The target is a ubiquitin-like domain-containing protein from Digenea.

Target sequence: MVSMVLREVYLVVRRKKTTIHLNAKESTTVGEVKQMIEGILKVPPADQLLLKHQTEMKNEKTLASYNLNAQTARAHMPATLGLCLRDKGEF

Starting nanobody, numbered sequentially along the chain: QVQLVESGGGLVQAGGSLRLSCAASGSDFTILYMGWYRQAPGKERELVAAITSAGSISYADSVKGRFTISRDNAKNTVYLQMNSLKPEDTAVYYCNFLVIRGSELDFDYENYWGKGTPVTVSS

Co-folded model of the target and the binder:
């Protein structure tokens, strides 16, 4: 394999009935993922909670630090994250 | 289910302090968010302070430097220390917990609200 190492992380972000598919890097921070979500849903990162299973992810941490990497979050088998949104001051 | 019990409200002179508490009882839930909201007569309910399970804290601009939110994870309890109280802080204060139960569906979350505790700040 002539290798440019692609460390793509494939995410499915779920909120209630809404599903968003995102591509990121292992080095992408949780805060940066929230910015990507803001671009789609128009909700500021401060009004978002992102969850891996039942654990809230911290903005400054990378996806890799949560074991989200090219082997655990693949295009045909992406990793699922939960999303909570604040609307009009309330979640 | 989850039940919220608020305490600590009352009447206080301007410049005084109050400490609100709100405890969650029940089992098999994970608390994601604990917030304090207030509603003055004729106004919409507004966020005062909040703390997430990851420890992120936010405050309304009007209370920054005067109010402090904290939590005791062992007791599933959130506190609001209100110092330098002003007549404008007069409102009913509500606690709000956002929880997830032990489901693999991480996306099913529930909001619980306290009944409210009145705070009156006299001039």

All structures and outcomes described here are model predictions, not experimental results.

## Round 1: T52L/S103F

How does the binder respond to T52L/S103F, in CDR2 and CDR3?

Prediction: Computed affinity decreases sharply against the starting design, which remains the reference. Binder T52 rests against target L49 and hydrogen-bonds to target E56, while binder S103 only grazes target Q54. The variant cannot be placed reliably. Leucine lacks the hydroxyl for that hydrogen bond, a plausible cause, but the bulky F103 may also contribute.

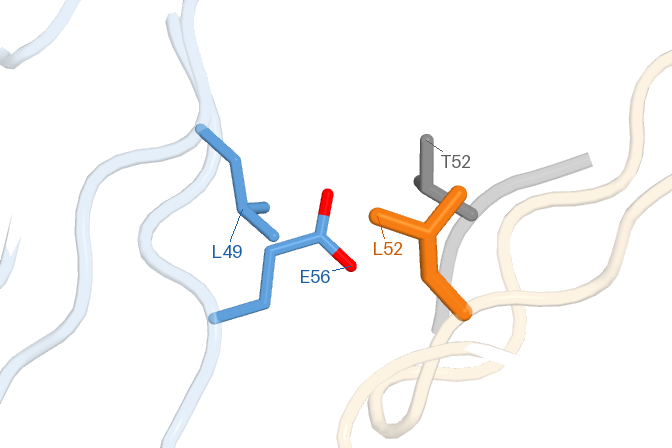
T52L near target L49 and E56, with the old side chain in gray, the new one in orange and target residues in blue. Dashes in these pictures mark polar contacts in a single prediction; the text follows the consensus of the predictions, so the two can differ.

## Round 2: T52I/F107E

What follows from T52I/F107E, in the same two loops?

Prediction: The pair is computed to be strongly unfavorable. Binder F107 lies against the target strand at T80, L81 and G82, where a charge is probably costly to bury. Isoleucine keeps the branching of binder T52 but loses its hydroxyl. No dependable binding mode emerges, and either swap could be responsible.

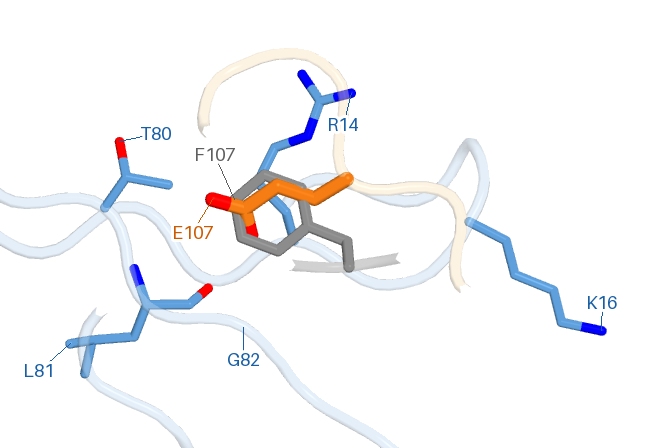
F107E beside target T80, L81 and G82.

## Round 3: Y33K

What does Y33K do in the binder's CDR1?

Prediction: This swap is predicted to impair binding severely. Binder Y33 contacts target F91 and hydrogen-bonds to target R86. The variant's placement is uncertain, but lysine removes the ring and could bring a positive charge near that arginine, both likely drawbacks.

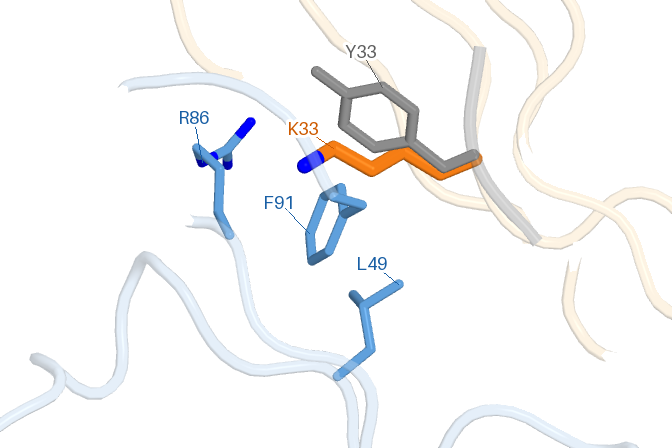
Y33K laid onto the earlier pose, with target L49, R86 and F91.

## Round 4: S58E

How does S58E, in CDR2, affect the binder?

Prediction: Modelled affinity increases, and S58E enters the reference. Binder S58 has no stable partner, whereas the longer, negatively charged glutamate forms a salt bridge with target R86. The gain probably comes from adding a charge pair at a previously unused position.

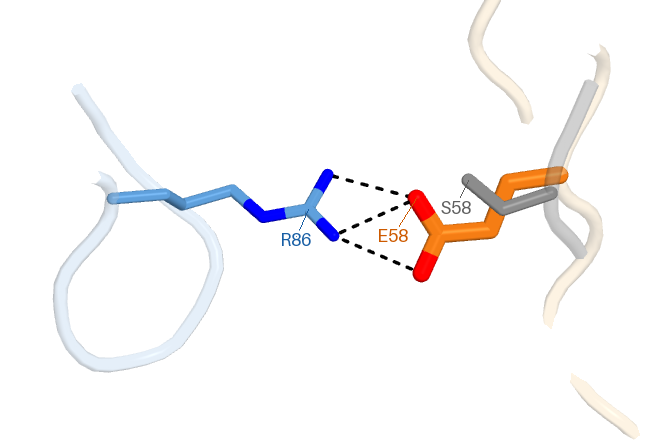
S58E with target R86.

## Round 5: T52D/F107S

What happens with T52D/F107S, in CDR2 and CDR3?

Prediction: There is a large decrease in predicted affinity, and the model finds no trustworthy arrangement. Binder T52 hydrogen-bonds to target E56, which aspartate would be expected to repel. Serine is too small to cover target L51, T80, L81 and G82 as binder F107 does. The two effects cannot be separated.

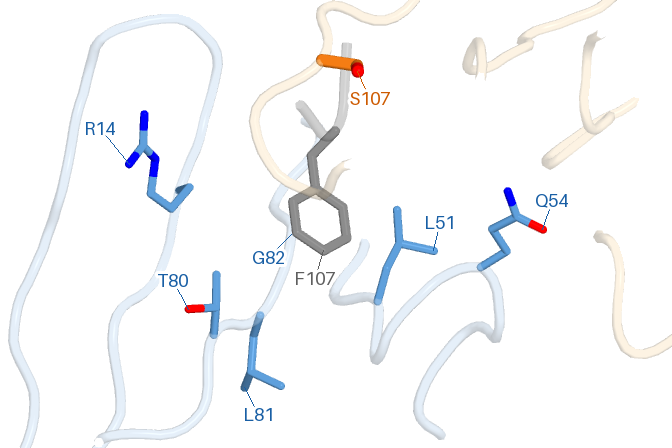
F107S near target L51, T80, L81 and G82.

## Round 6: I100L

How does the CDR3 swap I100L compare with the reference?

Prediction: It is computed to be unfavorable. Both isoleucine and leucine sit against target Q54, so the contacts do not explain the difference. The two are equal in size but branch at different carbons, which might matter to the loop's shape.

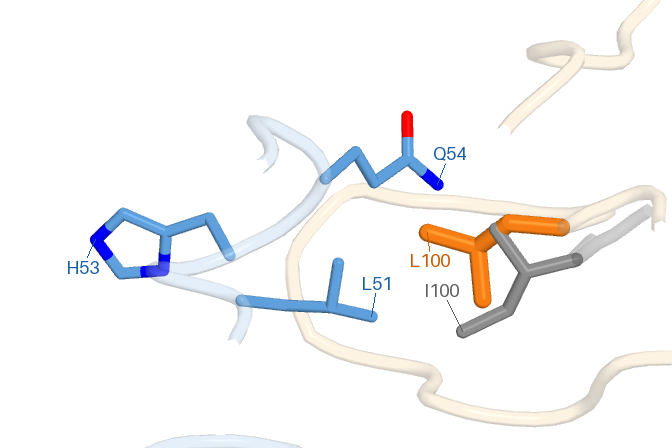
I100L beside target L51, H53 and Q54.

## Round 7: F107W/Y109L

What comes of exchanging two CDR3 aromatics through F107W/Y109L?

Prediction: Together they are predicted to impair binding. Binder W107 still meets target L51 and G82 but gives up T80 and L81. Binder L109 stays against target C84 without tyrosine's hydrogen bond to target R15, and binder L98 loses contact with C84. Both sites appear to fit less well, so neither takes sole blame.

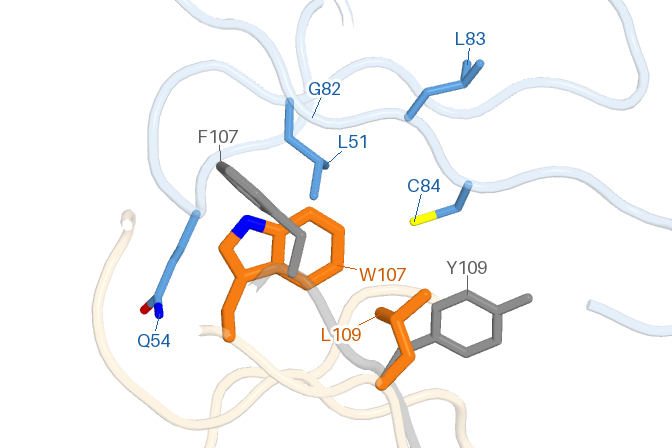
F107W/Y109L, with the old binder laid onto the new pose, near target L51, G82 and C84.

## Round 8: Y33S/Y109K

How does Y33S/Y109K, replacing tyrosines in CDR1 and CDR3, fare?

Prediction: Expected affinity decreases steeply. In the reference, binder Y33 leans on target F91, while binder Y109 contacts target C84 and hydrogen-bonds to target R15. The variant has no reliable modelled complex. Removing both rings plausibly costs too much packing, though each swap's share is unknown.

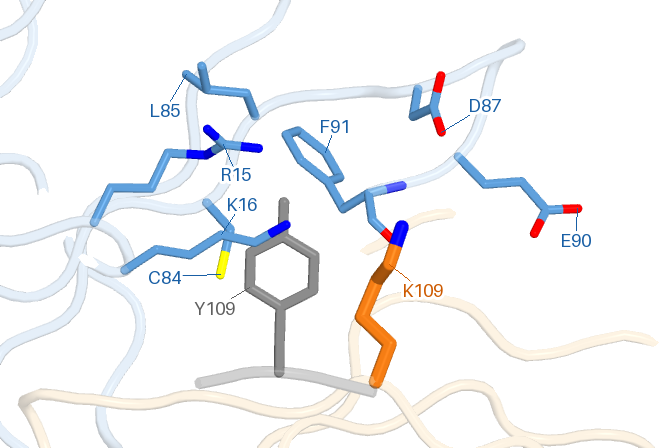
Y109K among target R15, K16, C84 and F91.

## Round 9: I100L/D108N

What is the effect of I100L/D108N, both in CDR3?

Prediction: The combination is computed to be highly unfavorable. Binder I100 touches target Q54, binder D108 has no lasting contact, and the variant's position is unresolved. Since I100L alone costs less, losing the aspartate probably adds to the damage, but the contacts do not show how.

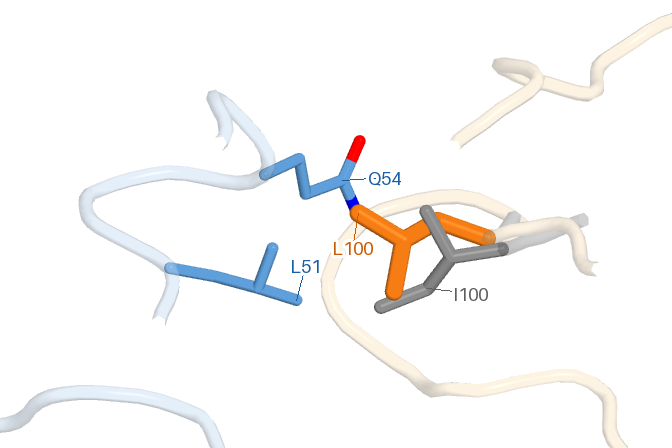
I100L laid onto the earlier pose, with target L51 and Q54.

## Round 10: R101K/F107L

Where does R101K/F107L, also in CDR3, leave the binder?

Prediction: Its computed affinity decreases. Binder R101 brushes target Q54, while K101 finds no steady partner. Binder L107 only skims target L51, H53 and G82, in place of phenylalanine's broad contact, and binder L98 parts from target C84. This suggests that position 107 needs a ring, although R101K may share the cost.

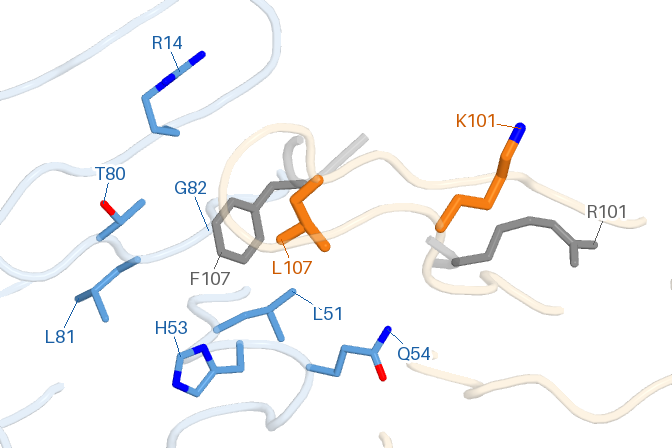
R101K/F107L near target L51, H53, Q54 and G82.

## Round 11: E104D

What does shortening a CDR3 acid with E104D do?

Prediction: The swap is predicted to improve binding and joins S58E in the reference. Binder E104 lies against target H53, whereas D104 makes no persistent contact. Meanwhile, the backbone of binder R101 gains a hydrogen bond to target Q54. The shorter side chain may let the loop settle into a better position.

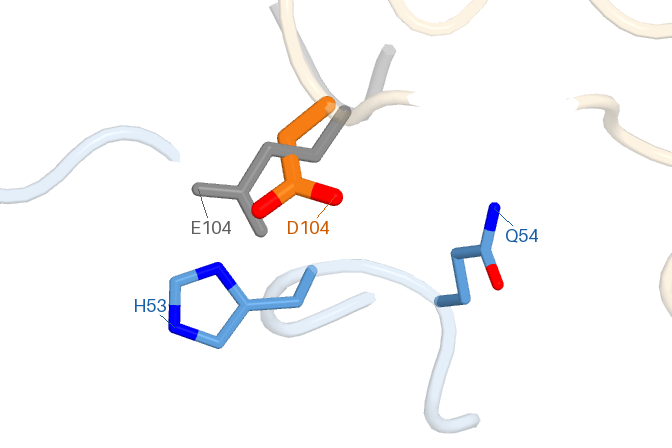
E104D with target H53 and Q54.

## Round 12: D104V

How does a hydrophobic residue at the same position, D104V, compare?

Prediction: Valine is computed to be unfavorable. Unlike aspartate, it contacts target H53, but binder F107 loses its own contact with H53, and the bond from binder R101 to target Q54 disappears. Across glutamate, aspartate and valine, effects on neighboring binder residues seem to matter more than touching the target directly.

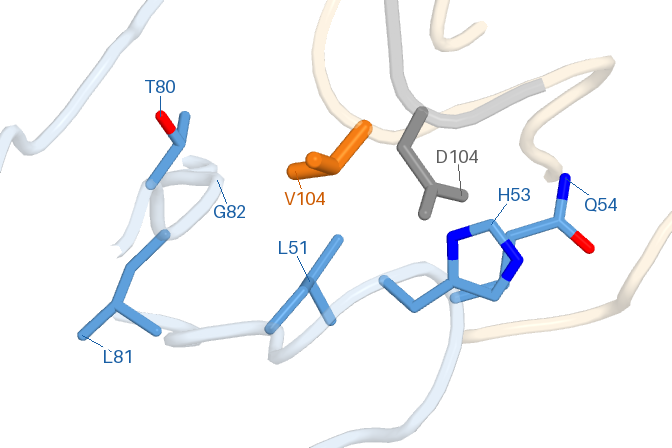
D104V near target L51, H53 and Q54.

## Round 13: Y109L

What happens when the CDR3 swap Y109L is made alone?

Prediction: Modelled affinity decreases greatly. Leucine keeps the contact with target C84 but cannot hydrogen-bond to target R15 as tyrosine does. Binder L98 also loses C84, and binder R101 loses its backbone bond to target Q54. The tyrosine therefore seems to support surrounding contacts as well as making its own.

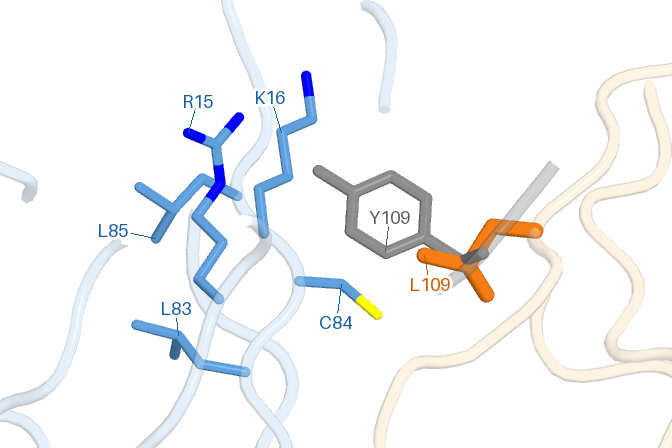
Y109L beside target R15, K16 and C84.

## Round 14: D106E

What does lengthening a CDR3 acid with D106E do?

Prediction: Computed affinity is essentially unchanged, and the reference keeps D106. A glancing contact with target R14 gives way to an equally light one with target K16, and binder T30 loses a hydrogen bond to target Q54. Either acid appears acceptable beside these basic residues.

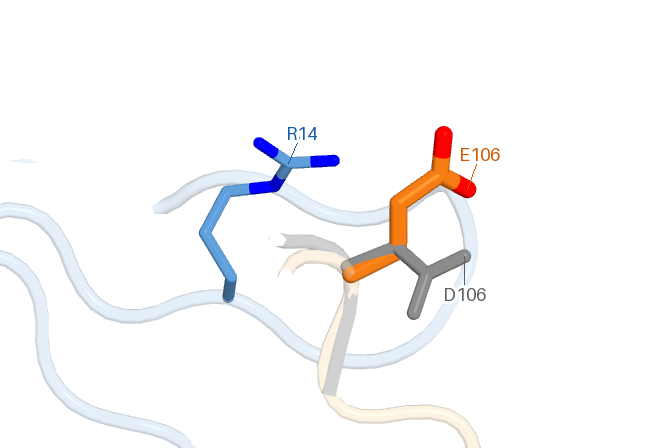
D106E with target R14.

## Round 15: Y33F/F107Y

What results from Y33F/F107Y, which removes a hydroxyl in CDR1 and adds one in CDR3?

Prediction: The pair is computed to be favorable, and both swaps enter the reference. Binder F33 retains the contact with target F91. Binder Y107 keeps target L51, H53, L81 and G82, trades T80 for R14, and hydrogen-bonds to the H53 backbone.

The backbones of binder D106 and Y107 now bond to that of target K16, binder D108 forms a salt bridge with K16, and binder Y109 settles against target R15. The gains cluster around position 107, but neither swap is tested alone.

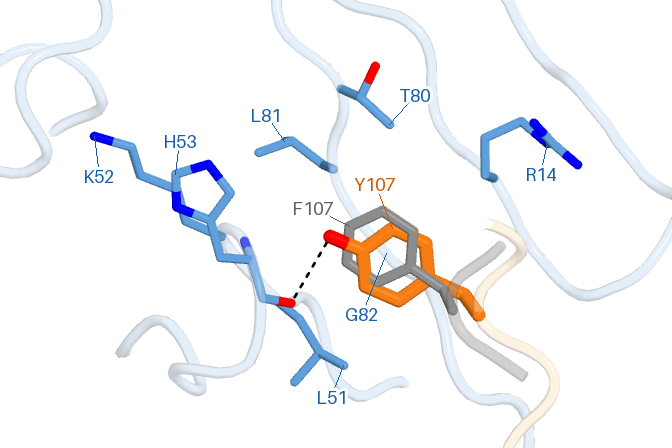
F107Y among target R14, L51, H53, L81 and G82.

## Round 16: F33G/N111D

How does the binder respond to F33G/N111D, in CDR1 and CDR3?

Prediction: These swaps are predicted to impair binding drastically. Both original residues engage target F91, binder F33 through packing and binder N111 through a hydrogen bond to its backbone. The variant yields no credible placement. Glycine removes the ring and aspartate removes a hydrogen-bond donor, so either could loosen this region.

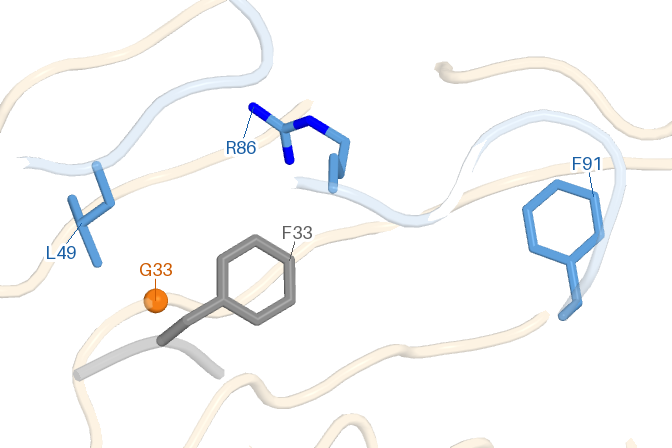
F33G near target L49, R86 and F91.

## Round 17: L98R

What does L98R do at the base of CDR3?

Prediction: Arginine is computed to be very unfavorable. Binder L98 nestles against target C84 and F91, while the variant cannot be positioned with confidence. A long, charged side chain probably suits this nonpolar patch poorly in both size and chemistry.

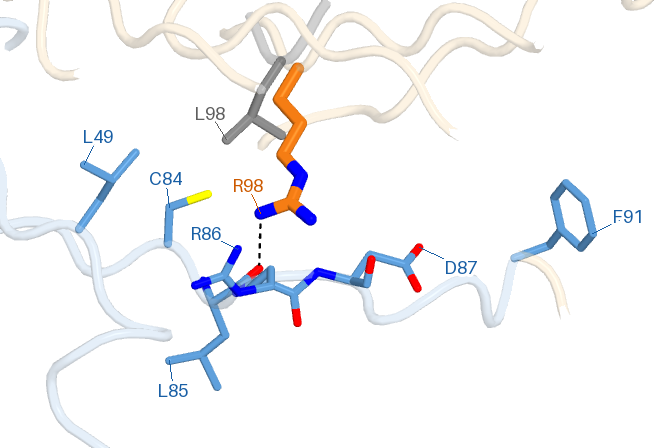
L98R beside target C84, R86 and F91.

## Round 18: Y109N

How does a smaller polar residue in CDR3, Y109N, fare?

Prediction: Expected affinity decreases. Binder Y109 now lies against target R15, K16, C84 and F91, with hydrogen bonds to R15, K16 and the L85 backbone. Asparagine retains only C84, probably for lack of reach and surface. Binder D106 loses its backbone bond to target K16, binder Y107 leaves target R14, and the backbone bond to target Q54 shifts from binder R101 to G102.

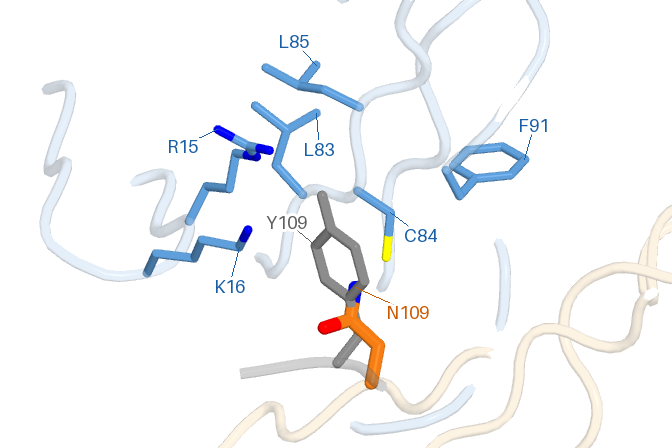
Y109N among target R15, K16, C84, L85 and F91.

## What the target wants

The best design carries Y33F/S58E/E104D/F107Y. Its predicted affinity is far higher than the starting design's, and its interface is modelled with confidence.

Final sequence: QVQLVESGGGLVQAGGSLRLSCAASGSDFTILFMGWYRQAPGKERELVAAITSAGSIEYADSVKGRFTISRDNAKNTVYLQMNSLKPEDTAVYYCNFLVIRGSDLDYDYENYWGKGTPVTVSS

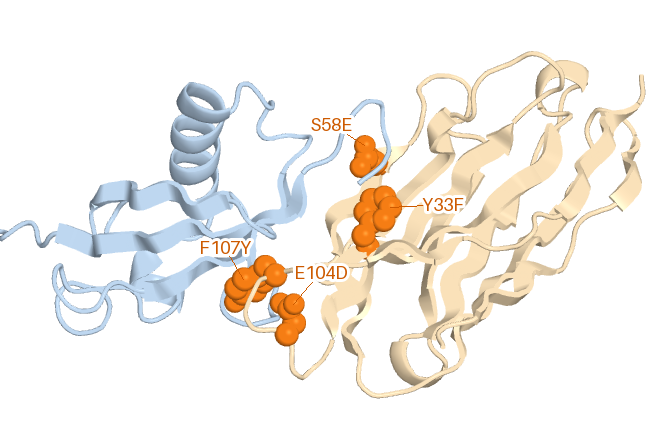
The final complex, with the target in pale blue, the binder in pale orange and the side chains changed by Y33F/S58E/E104D/F107Y as orange spheres.

The predictions favor aromatic and nonpolar binder residues at the heart of the interface: Y107 over target L51, H53, L81 and G82, Y109 spanning target R15 and C84, and L98 and a ring at position 33 against target F91.

Around these, they favor matched polar groups. Binder T52 and its CDR2 neighbors hydrogen-bond to target E56, and binder acids E58, D106 and D108 pair with target R86, R14 and K16, respectively. Binder N111 bonds to the target F91 backbone, while framework Y37, R45 and W113, never varied, meet target E90. Within CDR3, isoleucine is preferred to leucine at 100, and aspartate to glutamate or valine at 104.

The predictions argue against positive charge at binder positions 33 and 98 and against smaller replacements for Y109. On the weaker evidence of paired swaps, they also discourage losing the binder's T52 hydroxyl or D108 charge, or moving away from phenylalanine or tyrosine at 107.